Nanobody variants against tubulin-specific chaperone A

The target is tubulin-specific chaperone A from Lepeophtheirus salmonis.

Target sequence: MDQKIKKLKIQTGVVKRLGKEKLSYRKEADMQKAKVEKMKADGRDECEVKKMNECMQESLMMIPDCHRRLENAIPELKAILNEFNSEEYNGNGDVLAAKKALEDSEEHLKAQ

Starting nanobody, numbered sequentially along the chain: EVQLVESGGGLVQAGGSLRLSCVASGITDSLYNMAWYRQPPGNERDWVATIRGRMLHYADSVKGRFTVSRDNAKNTLYLQMNSLEPEDTATYYCWDPIYEIWGQGTLVTVSS

Folding the sequences together gives this model.
Amino acid sequence: MDQKIKKLKIQTGVVKRLGKEKLSYRKEADMQKAKVEKMKADGRDECEVKKMNECMQESLMMIPDCHRRLENAIPELKAILNEFNSEEYNGNGDVLAAKKALEDSEEHLKAQ
Amino acid sequence: EVQLVESGGGLVQAGGSLRLSCVASGITDSLYNMAWYRQPPGNERDWVATIRGRMLHYADSVKGRFTVSRDNAKNTLYLQMNSLEPEDTATYYCWDPIYEIWGQGTLVTVSS
Repeated sequence: MDQKIKKLKIQTGVVKRLGKEKLSYRKEADMQKAKVEKMKADGRDECEVKKMNECMQESLMMIPDCHRRLENAIPELKAILNEFNSEEYNGNGDVLAAKKALEDSEEHLKAQ
Repeated sequence: EVQLVESGGGLVQAGGSLRLSCVASGITDSLYNMAWYRQPPGNERDWVATIRGRMLHYADSVKGRFTVSRDNAKNTLYLQMNSLEPEDTATYYCWDPIYEIWGQGTLVTVSS
């Protein structure tokens, strides 16, 4: 029992982190894009603009990698969660957290 | 819950080498975006190195001397430090930018 709960908590954490991580890269890329546009409009040095654009491209590259890792993590969480179908787990905090993480992951997978 | 624990610090002579470790407990997929910082005695924390996916970035002061690597099977981030100088004396921290957590730090002292 304790080992099943431990596995559930760990995999819930993996799915949650991947969702947060993917969102983080999108936010970074959007901020970096806005900064590139402002630097160009302000006539900043081309080398500085190029460096900021490279940061933006790096953040953008992390999104599909994170998406793939999230896609791979979700089936494992679902399989673990299925071991907690009995009524004794209704209202269990770890089970509720796992269900929430799966629900949130659907939105994270839709985001680009 | 999620913790970062650094180790491998110690006393070393100038020109020597050390390898620092940062073990990430509580998650198995956190090593794709991690950083090393250091805090010299009486000073602010300074950025040292970042790993993002397959991309590695280093502060100018450590380029060519320090190398970051990861071992996902051990949930461990490494900082290989070569050609150490007295100016490298600091407490070294790993940083998880997604959860915004620091490790406790490991002290590196480089004697002349």

All structures and binding effects here are model predictions, and experiments might show something different.

For this binder, p.Ile98Leu is predicted to hinder binding severely. In the starting design, Ile98 of CDR3 rests against the target's Arg17, Lys20 and Glu21, charged residues whose carbon stems can offer a nonpolar surface. With leucine, the model finds no convincing way to dock the nanobody. The two side chains are equal in size, but isoleucine branches closer to the backbone, so this spot may depend on shape as well as hydrophobicity. The starting sequence remains the working design.

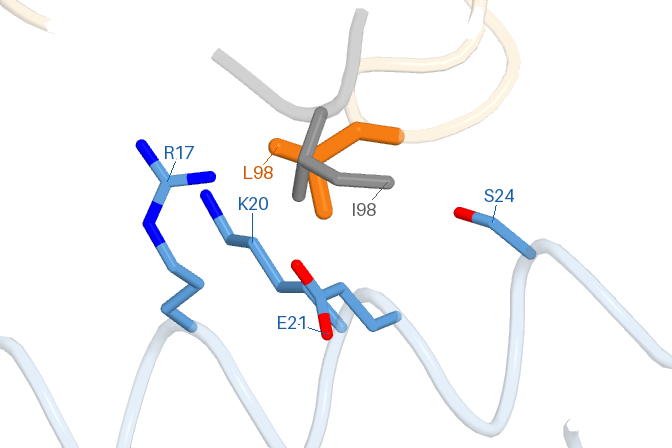
The p.Ile98Leu swap beside target Arg17, Lys20 and Glu21, with the old side chain gray, the new one orange and target residues blue. Here and below, any dashes link polar atoms that lie close in one sampled model; only those that persist from model to model count as bonds in the text.

By the model's reckoning, the p.Tyr32Leu variant is a far weaker binder than the working design. Tyr32, in CDR1, lies against the target's Arg69, and the leucine variant has no reliable pose. An aromatic ring offers a broad, flat face that suits an arginine side chain. Leucine is shorter and has neither ring nor hydroxyl, which plausibly explains the loss. Tyr32 stays.

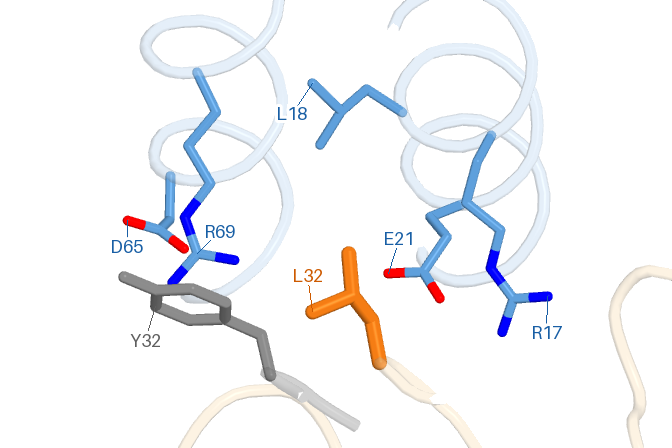
The p.Tyr32Leu swap, with target Arg17, Glu21, Asp65 and Arg69.

The p.Ile27Tyr + p.Asp29Gly + p.Ser30Thr variant shows reduced predicted binding to the target. All three swaps fall in CDR1, where Ile27 leans on the target's Arg17, Asp29 forms a salt bridge with its Arg69, and Ser30 only grazes Arg17. The variant's placement is too uncertain to give new contacts. Glycine cannot make the salt bridge and also loosens the backbone, so it is a reasonable suspect, but the swaps cannot be judged separately. None is kept.

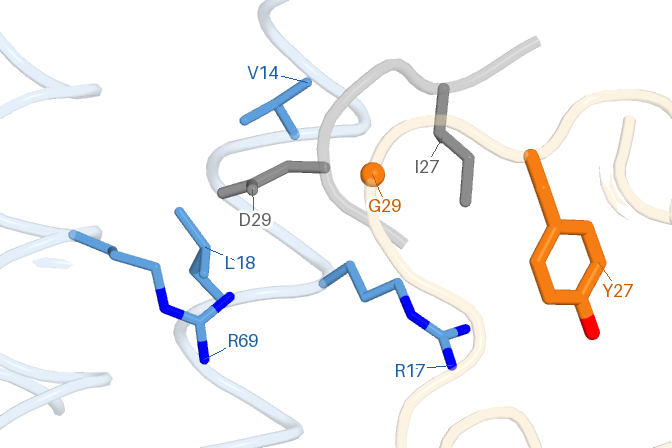
The p.Ile27Tyr and p.Asp29Gly swaps, with target Val14, Arg17, Leu18 and Arg69.

The p.His57Arg variant is predicted to bind the target about as tightly as the working design does. His57, in CDR2, sits against the target's Glu58 and hydrogen bonds to it. Arginine might seem a natural partner for that glutamate, yet it hardly reaches it. Elsewhere, the binder's Arg52 loses its salt bridge to Glu58, while its Tyr32 gains a hydrogen bond to the target's Asp65. These shifts may roughly cancel, and the histidine's hydrogen bond appears dispensable. The working design is unchanged.

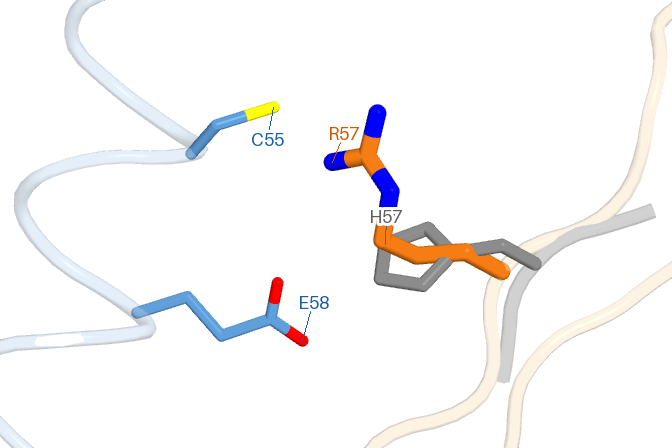
The p.His57Arg swap, with target Cys55 and Glu58.

For p.Gly53His + p.His57Gln + p.Ile98Phe, the predicted outcome is a large loss of affinity. Beforehand, the binder's Gly53 brushes the target's Met62, His57 engages its Glu58, and Ile98 lies on its Arg17, Lys20 and Glu21. Afterwards, no dependable complex emerges. The variant adds a side chain where CDR2 had none and puts a large ring at a position that already rejects leucine. Either could disturb the fit, and the glutamine's share is unknown. All three swaps are dropped.

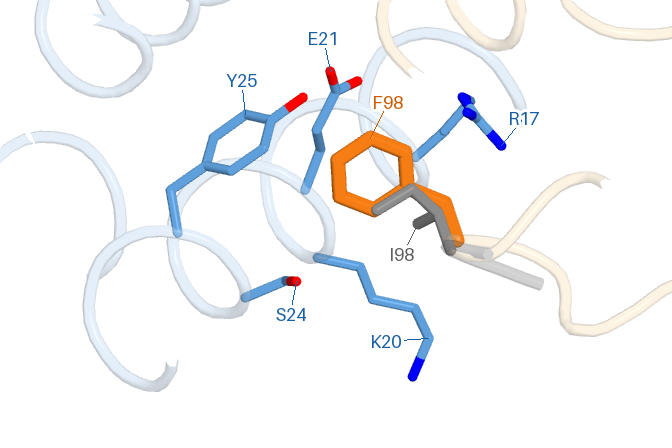
The p.Ile98Phe swap, with the variant laid onto the earlier design's pose near target Arg17, Lys20 and Glu21.

The binder is altered by p.His57Tyr, and its predicted grip on the target loosens sharply. The histidine's contact with the target's Glu58 gives way to a complex that the model cannot place with confidence. Tyrosine can donate a hydrogen bond, but from the far end of a longer, rigid side chain. Since flexible arginine is tolerated here, the trouble may be the shape of the ring more than size alone. The swap is set aside.

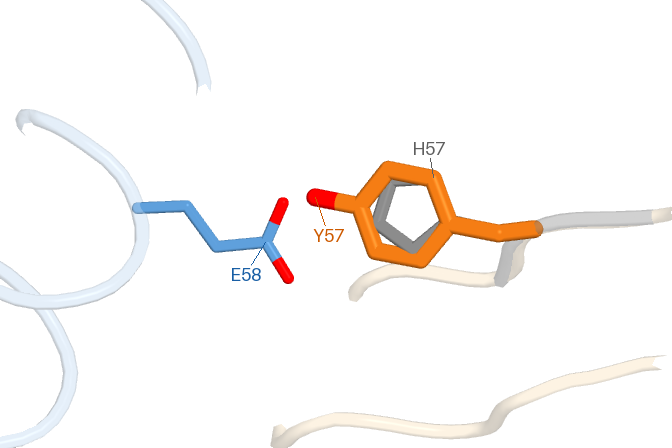
The p.His57Tyr variant laid onto the earlier design's pose, with target Glu58.

For this binder, p.His57Phe is expected to hinder binding greatly. Again the contact with the target's Glu58 is replaced by an unsettled pose. Phenylalanine has no hydrogen-bonding group to offer a carboxylate, but tyrosine has one and also fares badly. The simplest inference is that a six-membered aromatic ring fits poorly at this point in CDR2. The starting sequence is still the working design.

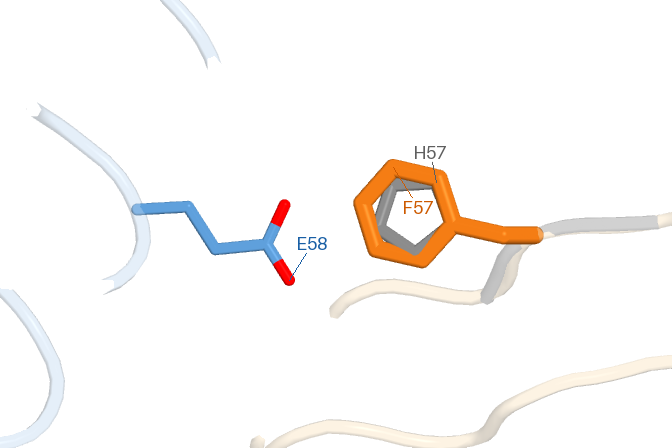
The p.His57Phe variant laid onto the earlier design's pose, with target Glu58.

By the model's reckoning, the p.Ser30Ala variant is a stronger binder than the working design. In CDR1, serine and alanine alike make only glancing contact with the target's Arg17. The one new feature is that the binder's Asp29 comes close to the target's Glu21, a meeting of like charges that would normally be unfavorable. The contacts therefore do not explain the gain, although removing the hydroxyl could change how the loop settles. Ala30 enters the working design.

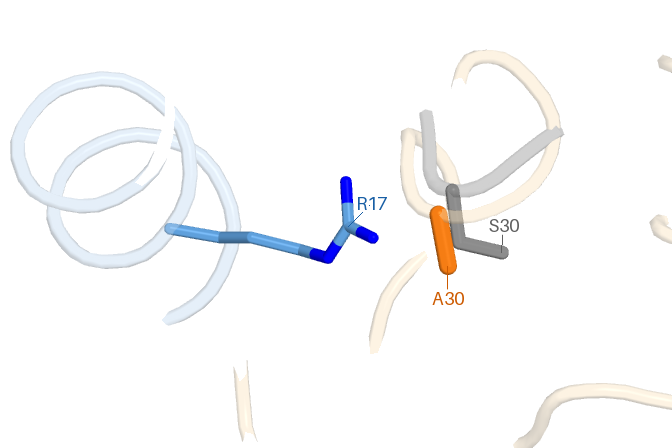
The p.Ser30Ala swap, with target Arg17.

The p.Tyr99Met variant shows improved predicted binding to the target. In the working design, Tyr99 of CDR3 lies against the target's Arg17 and Lys20. Methionine keeps only the Arg17 contact, and the binder's Asp29 is no longer close to the target's Glu21. A slim, flexible side chain may follow the arginine's stem more comfortably than a ring does. Relief of the charge repulsion may also contribute. Met99 is carried forward alongside Ala30.

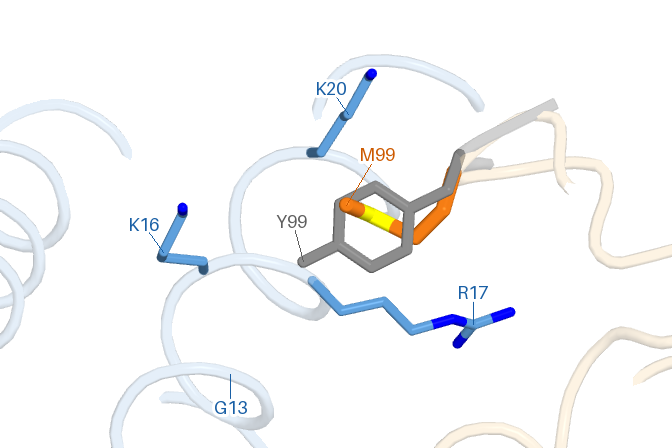
The p.Tyr99Met swap, with target Lys16, Arg17 and Lys20.

The p.Ala30Gly + p.Leu31Ile + p.His57Gln variant is predicted to form a tighter complex with the target than the working design does. With Met99 in place, the binder's Ala30 touches the target's Arg17 and hydrogen bonds to it through the backbone, whereas Gly30 merely skims the target's Arg69. Binder residue 31 makes no lasting contact as either leucine or isoleucine. Gln57 gives up the histidine's hydrogen bond to the target's Glu58 and lies just within reach of its Cys55.

The new contacts come from neighboring CDR1 residues. The binder's Thr28 now rests on the target's Arg17 and hydrogen bonds to it, and Asp29 moves from the target's Val14 to its Leu18. The binder's Ile27 largely withdraws from Val14 and Arg17. This looks like a reseating of the loop, perhaps allowed by glycine's backbone freedom, but no single swap can take the credit. Glutamine at 57 is at least compatible with a good design. All three swaps join the working design.

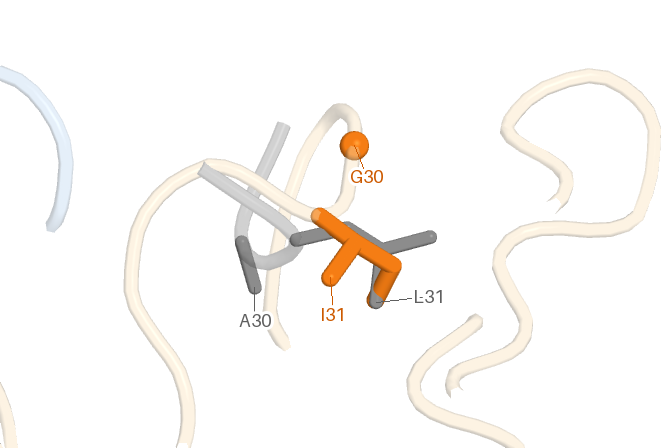
The p.Ala30Gly and p.Leu31Ile swaps, with the old binder laid onto the new pose and no target residue close enough to be drawn.

For p.Arg54Thr, the predicted outcome is essentially no change in affinity. Arg54, in CDR2, lies along the target's Glu58 and Met61 and holds Glu58 by both a salt bridge and a backbone hydrogen bond. Threonine keeps the backbone bond and adds a hydrogen bond from its side chain. A small polar residue thus seems able to stand in for the charged one. With nothing gained, Arg54 stays.

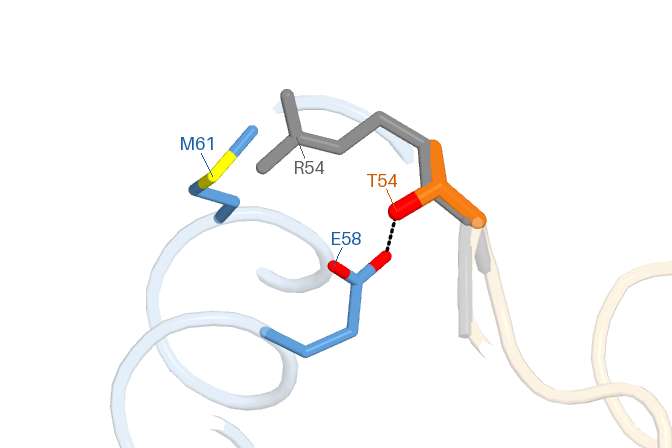
The p.Arg54Thr swap, with target Glu58 and Met61.

The binder is altered by p.Asp96Trp, and its modelled grip on the target becomes much looser. Asp96, in CDR3, forms a salt bridge with the target's Arg17. Tryptophan lies against that arginine but cannot pair with its charge. CDR1 also rearranges: the binder's Thr28 leaves Arg17 for a hydrogen bond to the target's Gln11, while Asp29 picks up a salt bridge to Arg17 and a contact with the target's Val14. These replacements do not make up the loss, suggesting that Arg17 is best met by an acid at position 96. Asp96 is retained.

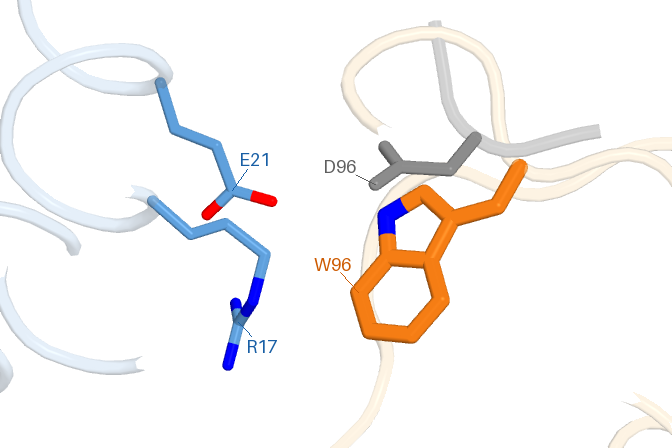
The p.Asp96Trp swap, with target Arg17 and Glu21.

For this binder, p.Ile27Pro is roughly binding-neutral in the model. By now Ile27 of CDR1 has only a faint touch on the target's Val14 and Arg17. Proline nestles against the target's Ile10, Gly13 and Val14, a nonpolar patch that suits its compact ring. The binder's Asp29 gains a backbone hydrogen bond to the target's Arg69 and moves away from its Glu21, but Thr28 loses its hold on Arg17. The loop appears to trade one arrangement for an equivalent one, and the swap is not adopted.

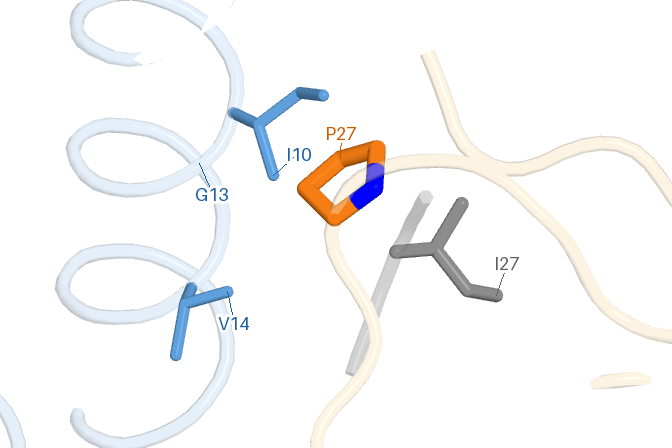
The p.Ile27Pro swap, with target Ile10, Gly13 and Val14.

By the model's reckoning, the p.Gly30Gln + p.Asp96Leu + p.Met99Val variant is a much weaker binder than the working design. Gln30 grazes the target's Arg69 as glycine did, and Val99 still touches the target's Arg17. Leu96, however, loses the salt bridge to Arg17 and finds no steady partner. The binder's Asp29 again pairs with Arg17, leaving the target's Leu18, and Thr28 loses its Arg17 contacts. New packing of the binder's Tyr32 on target Met62 and Arg52 on target Tyr25 does not rescue the variant. Given the tryptophan result, removing Asp96 is the likeliest cause, though the other swaps may contribute. None is carried forward.

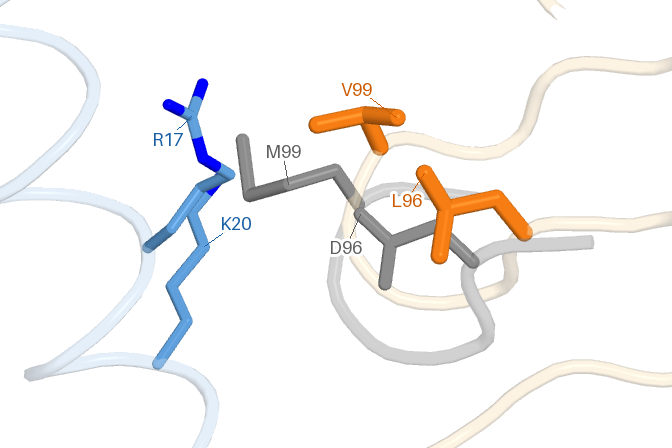
The p.Met99Val and p.Asp96Leu swaps, with target Arg17 and Lys20.

The p.Arg54Lys variant shows about the same predicted binding to the target as the working design. Lysine preserves the positive charge, yet it reproduces neither the arginine's salt bridge to the target's Glu58 nor its packing on Glu58 and Met61. Only the backbone hydrogen bond to Glu58 remains. Arginine, threonine and lysine all share that bond, so the position of the main chain probably matters more here than the side chain. Arg54 remains.

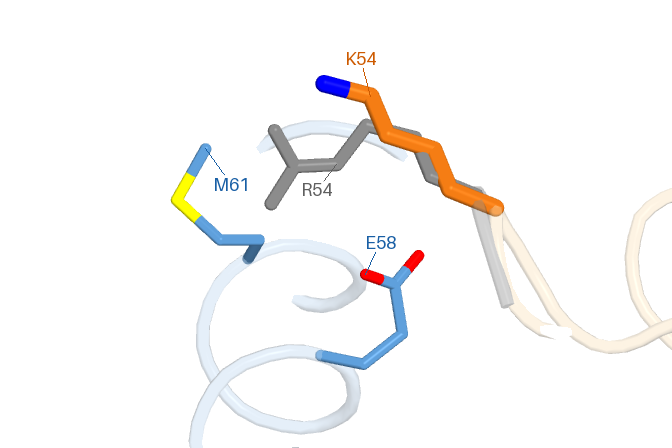
The p.Arg54Lys swap, with target Glu58 and Met61.

The p.Gly26Glu + p.Arg52Ser + p.Met55Phe variant is predicted to bind the target far less tightly than the working design does. Gly26 of CDR1 has only a passing contact with the target's Ile10. In CDR2, Arg52 forms a salt bridge with the target's Glu28, hydrogen bonds to its Ser59 and rests on its Met62, while Met55 lies against the target's Cys55 and Glu58. The variant yields no trustworthy pose. Serine has neither the reach nor the charge to replace arginine, and phenylalanine is stiffer than methionine, but their separate effects are unknown. The swaps are discarded.

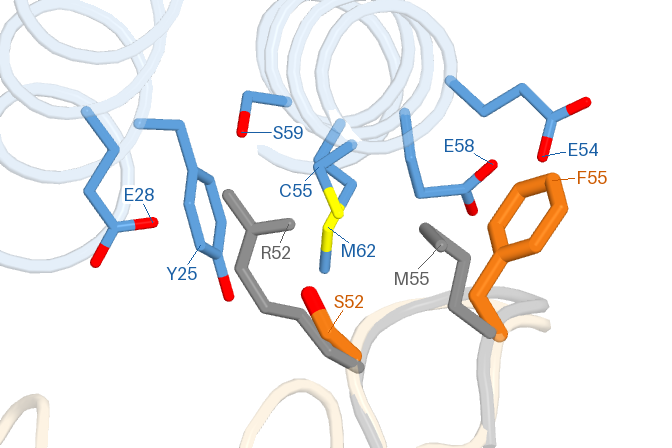
The p.Arg52Ser and p.Met55Phe swaps, with the variant laid onto the earlier design's pose near target Glu28, Cys55, Glu58, Ser59 and Met62.

For p.Ile98Phe on its own, the predicted outcome is a steep loss of affinity. In the working design, Ile98 lies on the target's Arg17, Lys20 and Glu21 and makes a backbone hydrogen bond to Lys20. Phenylalanine sits instead against the target's Glu21 and Ser24, without that bond, and the binder's Thr28 also lets go of Arg17. The binder's Asp29 moves clear of Glu21, but this does not compensate. As with leucine, the result suggests a site that needs isoleucine's particular shape. Ile98 stays.

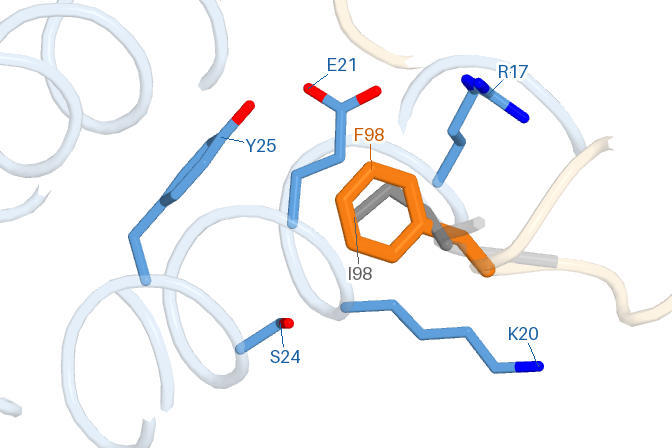
The p.Ile98Phe swap, with target Arg17, Lys20, Glu21 and Ser24.

The best design overall is the working design, which differs from the start by p.Ser30Gly + p.Leu31Ile + p.His57Gln + p.Tyr99Met. It is predicted to bind far better than the starting nanobody, and its interface is modelled with confidence.

Final sequence: EVQLVESGGGLVQAGGSLRLSCVASGITDGIYNMAWYRQPPGNERDWVATIRGRMLQYADSVKGRFTVSRDNAKNTLYLQMNSLEPEDTATYYCWDPIMEIWGQGTLVTVSS

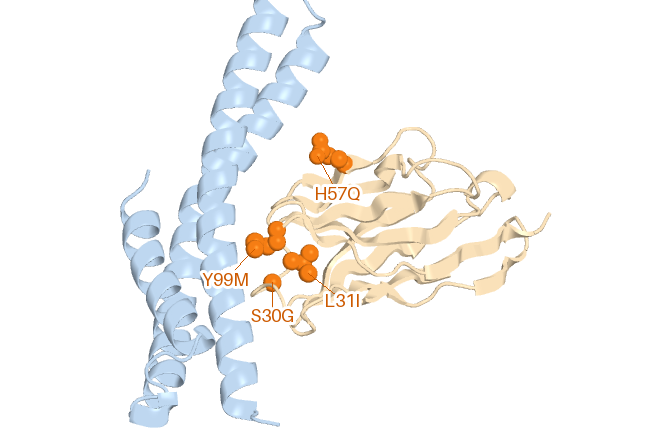
The whole final complex, with the target pale blue, the binder pale orange and the side chains that differ from the start as orange spheres.

The predictions favor a binder that surrounds the target's Arg17, with an acid at position 96, isoleucine at 98, methionine in preference to tyrosine at 99, and a hydrogen bond from Thr28 or an equivalent CDR1 arrangement. At the target's Arg69, they favor an aromatic residue at binder position 32 and probably an acid at 29. On the CDR2 side, the favored design uses the long, positive Arg52 to reach the target's Glu28 and Ser59, flexible Met55 against its Cys55 and Glu58, and a backbone bond from position 54 to Glu58, although positions 52 and 55 are never varied alone. The binder's Asn33 on target Tyr25 and Glu1 paired with target Lys9 also contribute contacts, but are untested.

The model prefers a small residue at binder position 30 and leaves some freedom at 27 and 54, and at 57 among the polar side chains histidine, arginine and glutamine. It disfavors tyrosine or phenylalanine at 57, leucine at 32, leucine or phenylalanine at 98, and hydrophobic replacements for Asp96.